# Designing a minibinder against an Acidisoma acyl-CoA thioesterase

Target, acyl-CoA thioesterase from Acidisoma: MEPEYDPTLRETYRVWGREQVRYSDTDAQGHVNNVSYAAYLETGRTTLAQACGLPIGLHNGKHTVLARVEIDYRAEVHWPASLDLGSAVVKIGRSSVTVIQAIFHGDRCVAMGREVMVMVETATGQSTLIPDDVREKLLTIAGVAGLAKS

Starting binder: GRKRKRATPQARDENGRVQKELIQTVDLSQPDAEEILEEAIEEFKEENPDLEIYIEEEEIEEN

This is the structural model for those sequences.
């Protein structure tokens, strides 16, 4: 069961990354485009994955795929800007991990994400169980407050 | 290679700007794959009743 949390608060998030907005990330009006927000969210997810031992790229015949991505674009950002990328785990299944994310510009939440990542065998594309050591790291390093110790 | 299907509904404001986006991928070898996609799209529409909904779907082969 997923614990209660407020996704707009910085304290909800456990793993932090940073992005410096590039001028090329903006459209003709100087607004960061949606593709760039998705890329910043990816930076946050890969930071979490590295911290917890989820395979990024090819690693012992396994990798992690995105089964579902939800993005809420909340506010515009203009170049130049520095962004903080918060990520946290809200659910751990047998082969899947549900992550919430937020992008902050200062104290302002400018975008939110919710993703389901699935660990798969690279050769077959089939889901595979998350190892116990990775599961423990997901809980202890990245789990939101109240995520159950099972 | 397994065949997958992806739906990408977007909720846009009156200026065409995307406010919310869902990307749902399903494995077409599973018997409930199409139902999962339909439910995800309907939930997305229900969550965004005041926005215009644009949906793209594509089949993907993965090797």
């Amino acid at each position: 069961m997923e614990p209660e949390y407020d996704p707009t608060l910085r304290e909800t998030y456990r793993v932090w990354g940073r992005e410096q907005v590039r001028y090329s990330d903006t459209d003709a009006q100087g607004h960061v485009n949606n593709v760039s927000y998705a890329a910043y969210l990816e930076t946050g997810r890969t930071t979490l994955a590295q911290a917890c031992g989820l395979p990024i790229g090819l690693h012992n015949g396994k990798h992690t795929v995105l089964a579902r991505v939800e993005i809420d674009y909340r506010a515009e950002v203009h170049w130049p800007a520095s962004l903080d990328l918060g990520s946290a785990v809200v659910k751990i299944g047998r082969s899947s991990v549900t992550v919430i994310q937020a992008i902050f510009h200062g104290d302002r939440c400018v975008a939110m994400g919710r993703e389901v990542m699935v660990m798969v065998e690279t050769a077959t594309g089939q889901s595979t169980l998350i190892p116990d050591d990775v599961r423990e790291k997901l809980l202890t390093i990245a789990g939101v407050a109240g995520l159950a110790k099972s | 290679g397994r065949k997958r299907k992806r739906a990408t509904p977007q909720a846009r404001d009156e200026n065409g700007r995307v406010q919310k986006e869902l990307i749902q991928t399903v494995d077409l070898s599973q018997p409930d794959a199409e139902e999962i996609l339909e439910e995800a799209i309907e939930e997305f529409k229900e969550e965004n009743p005041d926005l215009e909904i644009y949906i793209e779907e594509e089949e993907i082969e993965e090797n």

All structures and binding outcomes described here were computed rather than measured.

## 1. R2H/R4Y

The R2H/R4Y mutant outperformed the starting binder in silico and became the incumbent. In the binder's first strand, Arg2 had grazed target Gln126, whereas His2 brushed the nearby loop residues Thr124 and Gly125. Neither Arg4 nor Tyr4 held a steady contact, so the contacts did little to explain the gain.

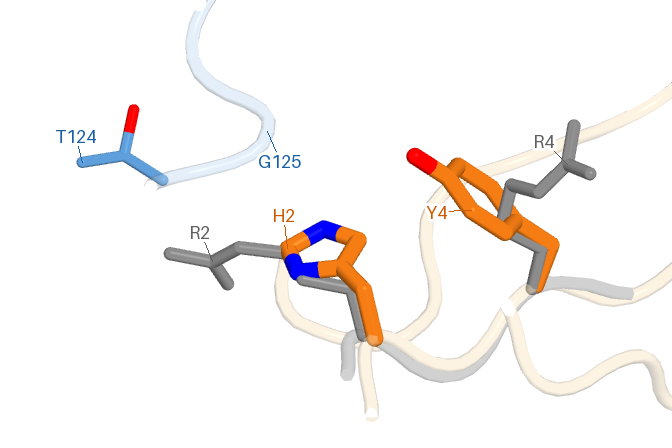
R2H/R4Y near target Thr124 and Gly125, with the old binder laid onto the new pose; old side chains are gray, new ones orange and target residues blue. Here and below, any dashes link polar atoms that lie close in one sampled model; the discussion ignores those that don't recur across predictions.

## 2. T25S/E62P

Predicted affinity decreased with T25S/E62P. In the binder's second strand, Ser25 kept the backbone hydrogen bond that Thr25 had made to target Ala67. In the third, Pro62 lost the faint contact of Glu62 with target His63. Both swaps may have weakened the binder's sheet, since serine and especially proline suit strands less well than the residues they replaced.

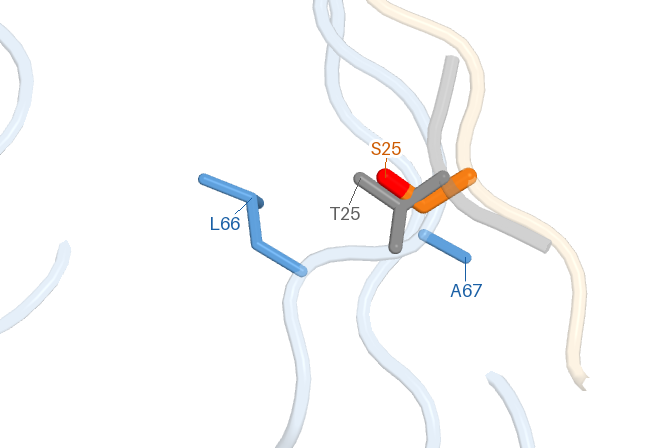
T25S beside target Leu66 and Ala67.

## 3. R17I/E62L

R17I/E62L was disfavored by the calculation. Binder loop residue Arg17 had rested against target Glu76 and formed a salt bridge with it. Neither Ile17 nor Leu62 contacted the target steadily. Loss of the charge pair was the likelier cause, because Glu62 had only grazed the target.

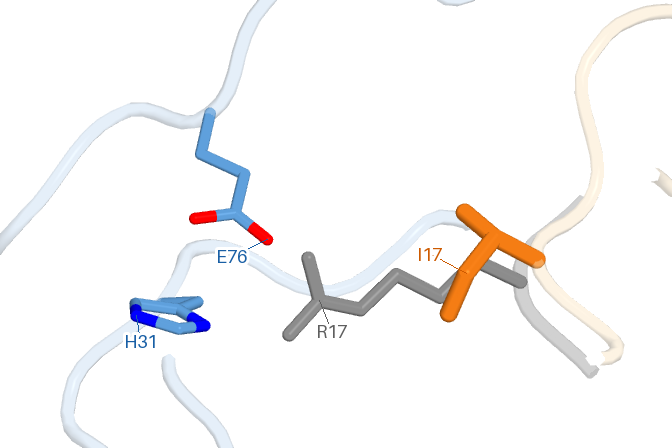
R17I with target His31 and Glu76.

## 4. V18L/E21A

V18L/E21A left predicted affinity essentially unchanged and was not adopted. Binder Val18 had packed against target Tyr73, and the longer Leu18 reached Asn34 as well. Binder Ala21 preserved the backbone hydrogen bond to target Ile71 but lost the side-chain bond from Glu21 to Tyr73. The gain and loss may have canceled, or both may have been minor.

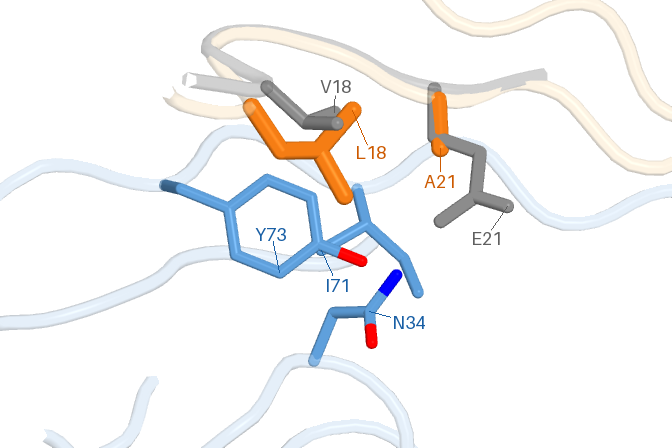
V18L/E21A with target Asn34, Ile71 and Tyr73.

## 5. V18T/L22P

V18T/L22P was predicted to impair binding severely, and no reliable complex emerged. Binder Leu22 had lain against target Arg68, midway along the strand that paired with the target's sheet. Proline lacks an amide hydrogen and restricts the backbone, so it could have distorted that strand. Thr18 also introduced a hydroxyl where valine had met the ring of target Tyr73.

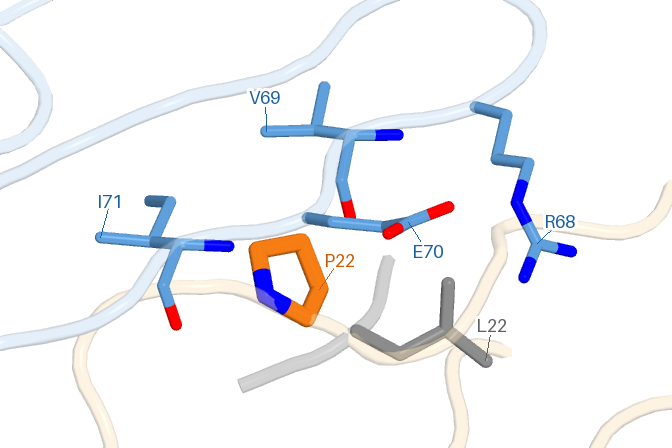
L22P laid onto the earlier pose, beside target Arg68 through Ile71.

## 6. R17H/L22Q

Predicted affinity fell sharply for R17H/L22Q, which could not be placed on the target with confidence. Histidine is shorter than arginine and mostly neutral, making it a poor substitute opposite target Glu76. Glutamine put a polar amide where leucine had met target Arg68, whose long aliphatic stem can support nonpolar packing. Either swap could have been responsible.

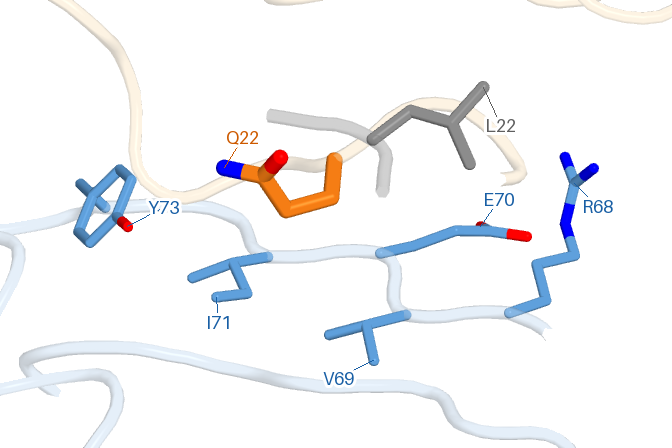
L22Q laid onto the earlier pose, near target Arg68, Glu70 and Tyr73.

## 7. R17F/L22M

The R17F/L22M mutant underperformed in silico by a wide margin. Phe17 made no lasting contact to replace the salt bridge with target Glu76. Met22 lay against target Glu70 instead of Arg68, and neighboring binder Ile23 lost its packing on target Val69. Hydrophobicity alone thus seemed insufficient at position 22, although the swap at 17 confounded the comparison.

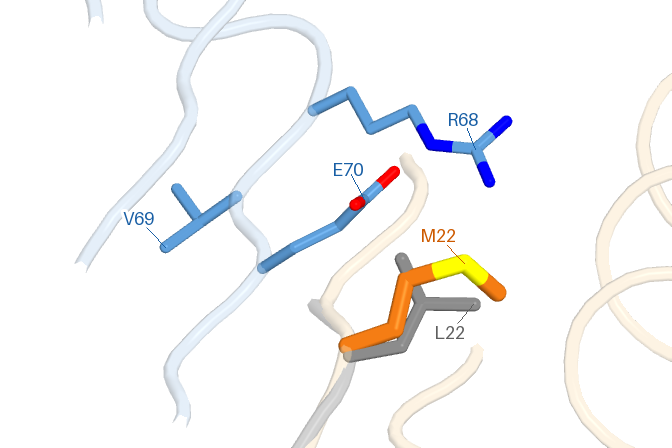
L22M with target Arg68, Val69 and Glu70.

## 8. V18Y/Q24W

The calculation strongly disfavored V18Y/Q24W and gave no dependable binding mode. Binder Gln24 had packed against target Arg68 and hydrogen-bonded both to it and to the backbone of Ala67. Tryptophan probably could not reproduce this polar arrangement, and Tyr18 may have been too bulky beside target Tyr73.

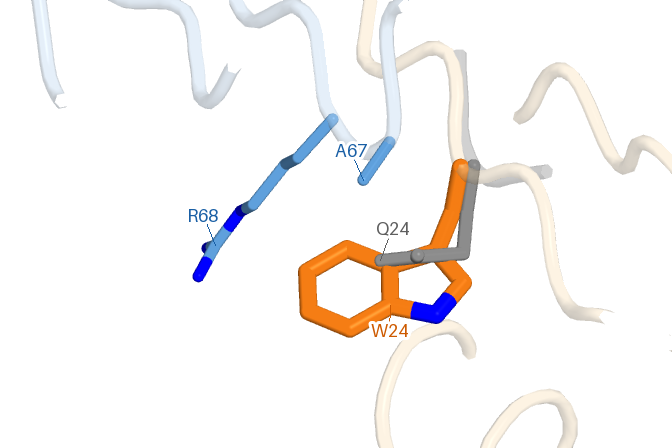
Q24W with target Ala67 and Arg68.

## 9. R17N/Q19P

With R17N/Q19P, predicted affinity decreased steeply and the binder's placement became uncertain. Gln19 had paired through its backbone with target Tyr73, a role to which proline is ill suited because it cannot donate a hydrogen bond. The short, neutral Asn17 could not form a salt bridge with target Glu76, so adjacent anchors were probably lost together.

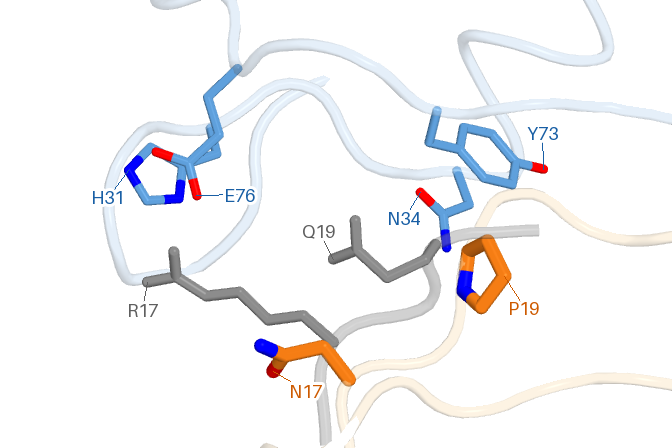
R17N/Q19P laid onto the earlier pose, with target His31, Asn34, Tyr73 and Glu76.

## 10. L22P/E62D

L22P/E62D performed far worse than the incumbent in silico, yielding no credible pose. Asp62 merely shortened a side chain that had hardly reached target His63. Pro22 again removed the leucine from target Arg68 and interrupted the pairing strand, making it the more plausible cause.

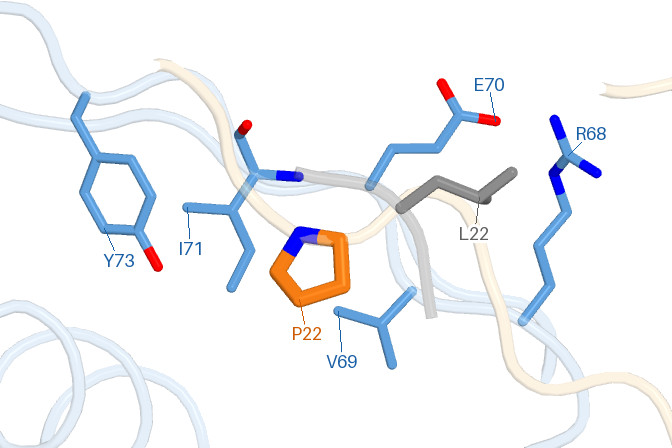
L22P laid onto the earlier pose, near target Arg68, Glu70 and Tyr73.

## 11. L22P/E62Q

A large predicted loss of binding also followed L22P/E62Q, again without a trustworthy complex. Gln62 kept the size of glutamate while removing its charge. The same outcome with different partner swaps strengthened the inference that Pro22 was incompatible with this interface.

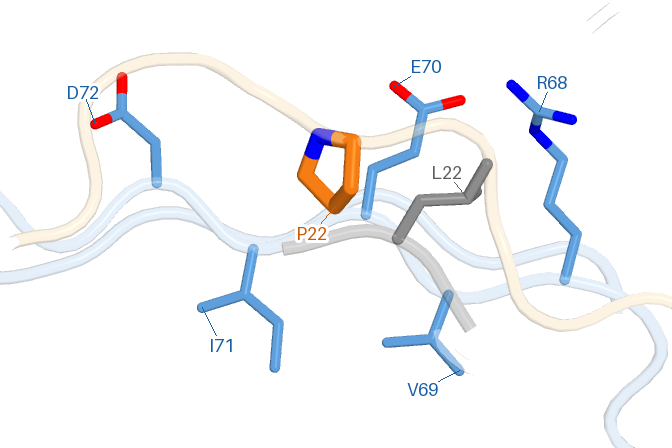
L22P laid onto the earlier pose, alongside target Arg68 through Asp72.

## 12. H2S/K20M

H2S/K20M underperformed in silico. Ser2 still brushed target Thr124 but, unlike His2, missed Gly125. Lys20 had lightly touched target Ile71, Asp72 and Tyr73, whereas Met20 packed against Asp72. Binder Leu22 gained contact with target Glu70, but binder Glu47 also came close to that acid. Repulsion between these carboxylates, and the loss of a positive charge near Asp72, may have outweighed the added packing.

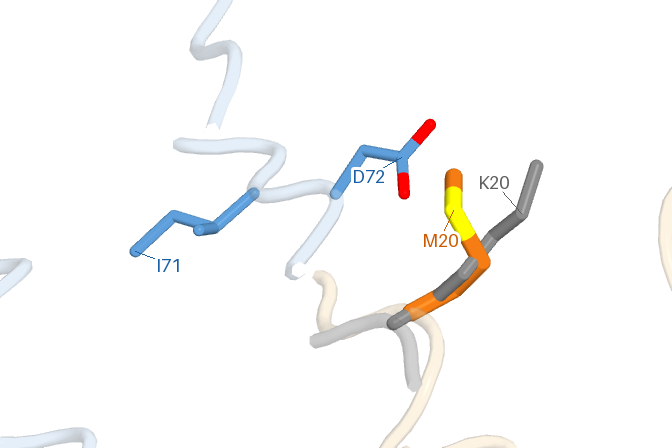
K20M with target Ile71 and Asp72.

## 13. L22E/I23V

L22E/I23V was predicted to impair binding greatly and produced no reliable pose. Glu22 might have attracted target Arg68, but it replaced a nonpolar contact and brought negative charge near target Glu70. Val23 shortened the side chain that had packed against target Val69. Both swaps plausibly eroded the hydrophobic center of the interface.

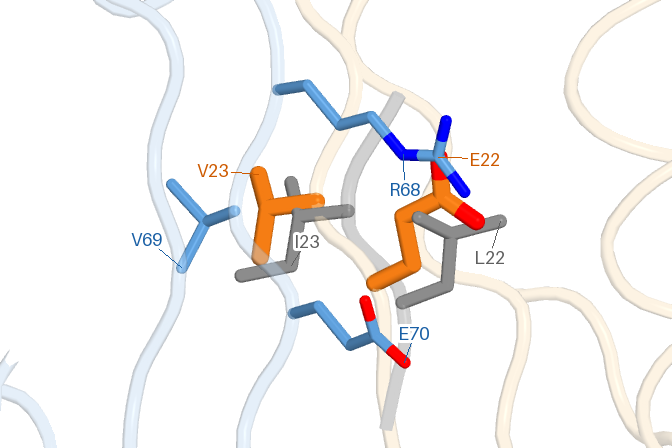
L22E/I23V with target Arg68, Val69 and Glu70.

## 14. E21K/D27R

Predicted affinity dropped markedly with E21K/D27R, and the complex was no longer well defined. Binder Glu21 had hydrogen-bonded to target Tyr73, while Asp27 had only skimmed target Gly125. The earlier Ala21 mutant had lost that hydrogen bond without a net penalty, so the long, positively charged replacements may have mattered more than the missing bond.

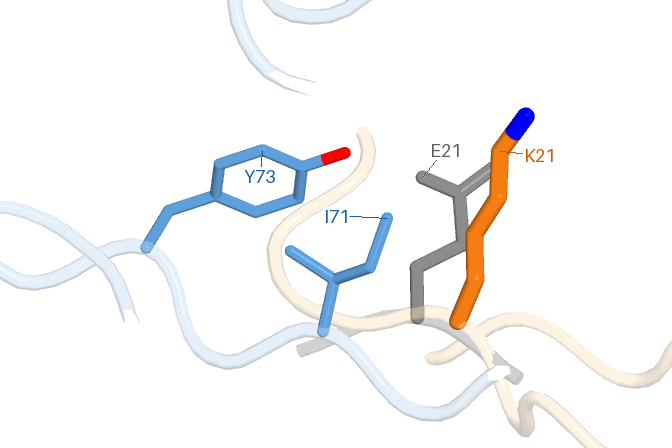
E21K laid onto the earlier pose, with target Ile71 and Tyr73.

## 15. Q19K/D27P

The calculation favored Q19K/D27P, which became the new incumbent. Lys19 retained the backbone hydrogen bond to target Tyr73. Pro27, beyond the stretch paired with the target, gave up the slight contact of Asp27 with target Gly125. Meanwhile, binder His2 gained hydrogen bonds to the backbone of target Thr122 and Ala123 and packed against Thr124. Closer engagement of this loop may have explained the gain, though neither swap could be credited alone.

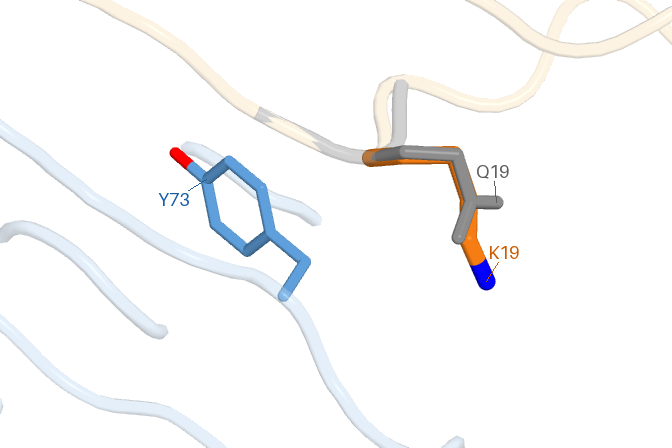
Q19K beside target Tyr73.

## 16. A11G/K20R

A11G/K20R was heavily disfavored by the calculation, with no convincing placement of the binder. Arg20 preserved the charge of Lys20, which had packed against target Asp72. Ala11 had made no steady target contact, but a flexible glycine there could have destabilized the binder's first strand.

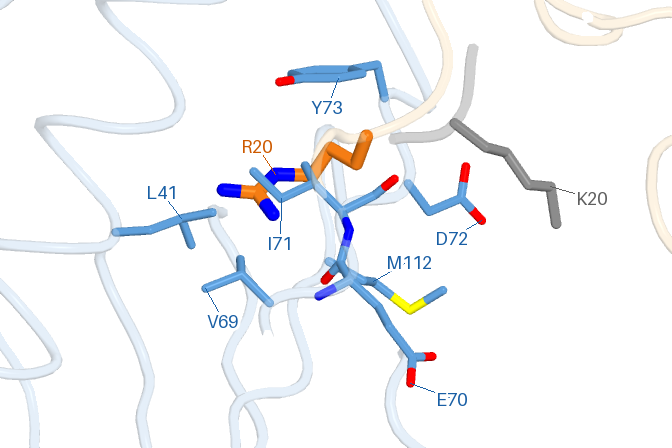
K20R laid onto the earlier pose, with target residues including Glu70, Asp72 and Tyr73.

## 17. K20R/E38Q

K20R/E38Q performed about as well as the incumbent in silico and was not retained. Arg20 kept the packing against target Asp72 and added a salt bridge, while position 38, in the binder's helix, stayed out of contact. An exposed salt bridge often yields little because both charges must shed water. The apparent tolerance of Arg20 pointed to Gly11 as the main liability in the previous mutant.

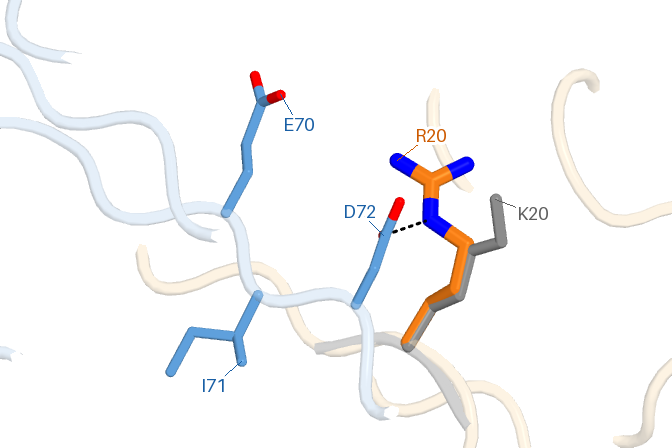
K20R with target Glu70, Ile71 and Asp72.

## 18. L37I/E62L

Predicted affinity increased with L37I/E62L, and this mutant replaced the incumbent. Binder Glu62, which by then hydrogen-bonded to and packed against target His63, gave way to a leucine that just reached target Val65. Helix position 37 had no steady target contact before or after, so the contacts did not account for the gain. E62L had also appeared in the disfavored third mutant, adding to the suspicion that R17I caused that loss.

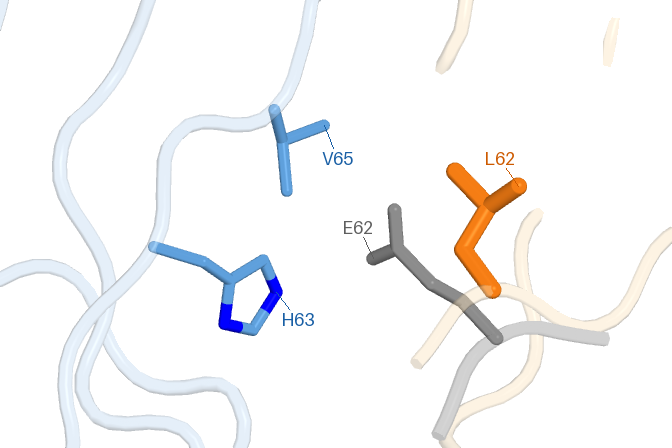
E62L with target His63 and Val65.

## 19. E21H/L62V

E21H/L62V was predicted to impair binding, and the incumbent stood. His21 kept the hydrogen bonds to target Ile71 and Tyr73 and added packing against Tyr73. The shorter Val62 lost the light contact with target Val65. These modest differences did not clearly explain the decline, but they showed that added contact need not raise predicted affinity.

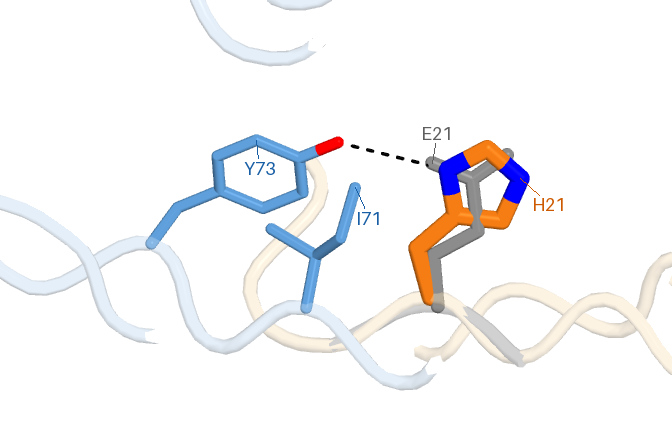
E21H with target Ile71 and Tyr73.

## The final design

The best design was mutant 18, carrying R2H/R4Y/Q19K/D27P/L37I/E62L. It far outperformed the starting binder in silico, and its interface was predicted with confidence.

Final binder: GHKYKRATPQARDENGRVKKELIQTVPLSQPDAEEIIEEAIEEFKEENPDLEIYIEEEEIELN

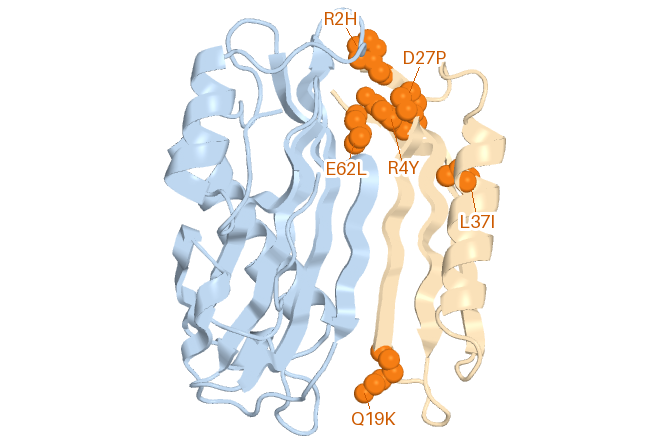
The final complex, with the target in pale blue, the binder in pale orange and side chains that differ from the start as orange spheres.

## What the target wants from a binder

The predictions favored a binder that extended the target's sheet, with the backbones of binder residues 19, 21, 23 and 25 pairing with target Tyr73, Ile71, Val69 and Ala67, respectively. Along this strand, the preferred side chains were nonpolar Leu22 against target Arg68, Ile23 against Val69, Thr25 against Ala67, and polar Gln24 bonding to Ala67 and Arg68. A positive residue at binder position 20 suited target Asp72. Glu21 bonded to target Tyr73, although alanine appeared tolerable alongside Leu18.

In the preceding binder loop, the calculations favored Arg17 opposite target Glu76 and an aliphatic residue at 18 against Tyr73. Elsewhere in the final model, binder His2 hydrogen-bonded to the backbone of target Thr122, Ala123 and Gly125, binder Tyr4 packed against target Val65, and binder Asn63 made a backbone hydrogen bond to target His63.

The predictions argued against proline within the paired stretch, replacement of Arg17 or Leu22, aromatic bulk at 18 and 24, the paired charge reversals at 21 and 27, and glycine at 11. Because every mutant combined swaps, these preferences for individual positions remained inferences.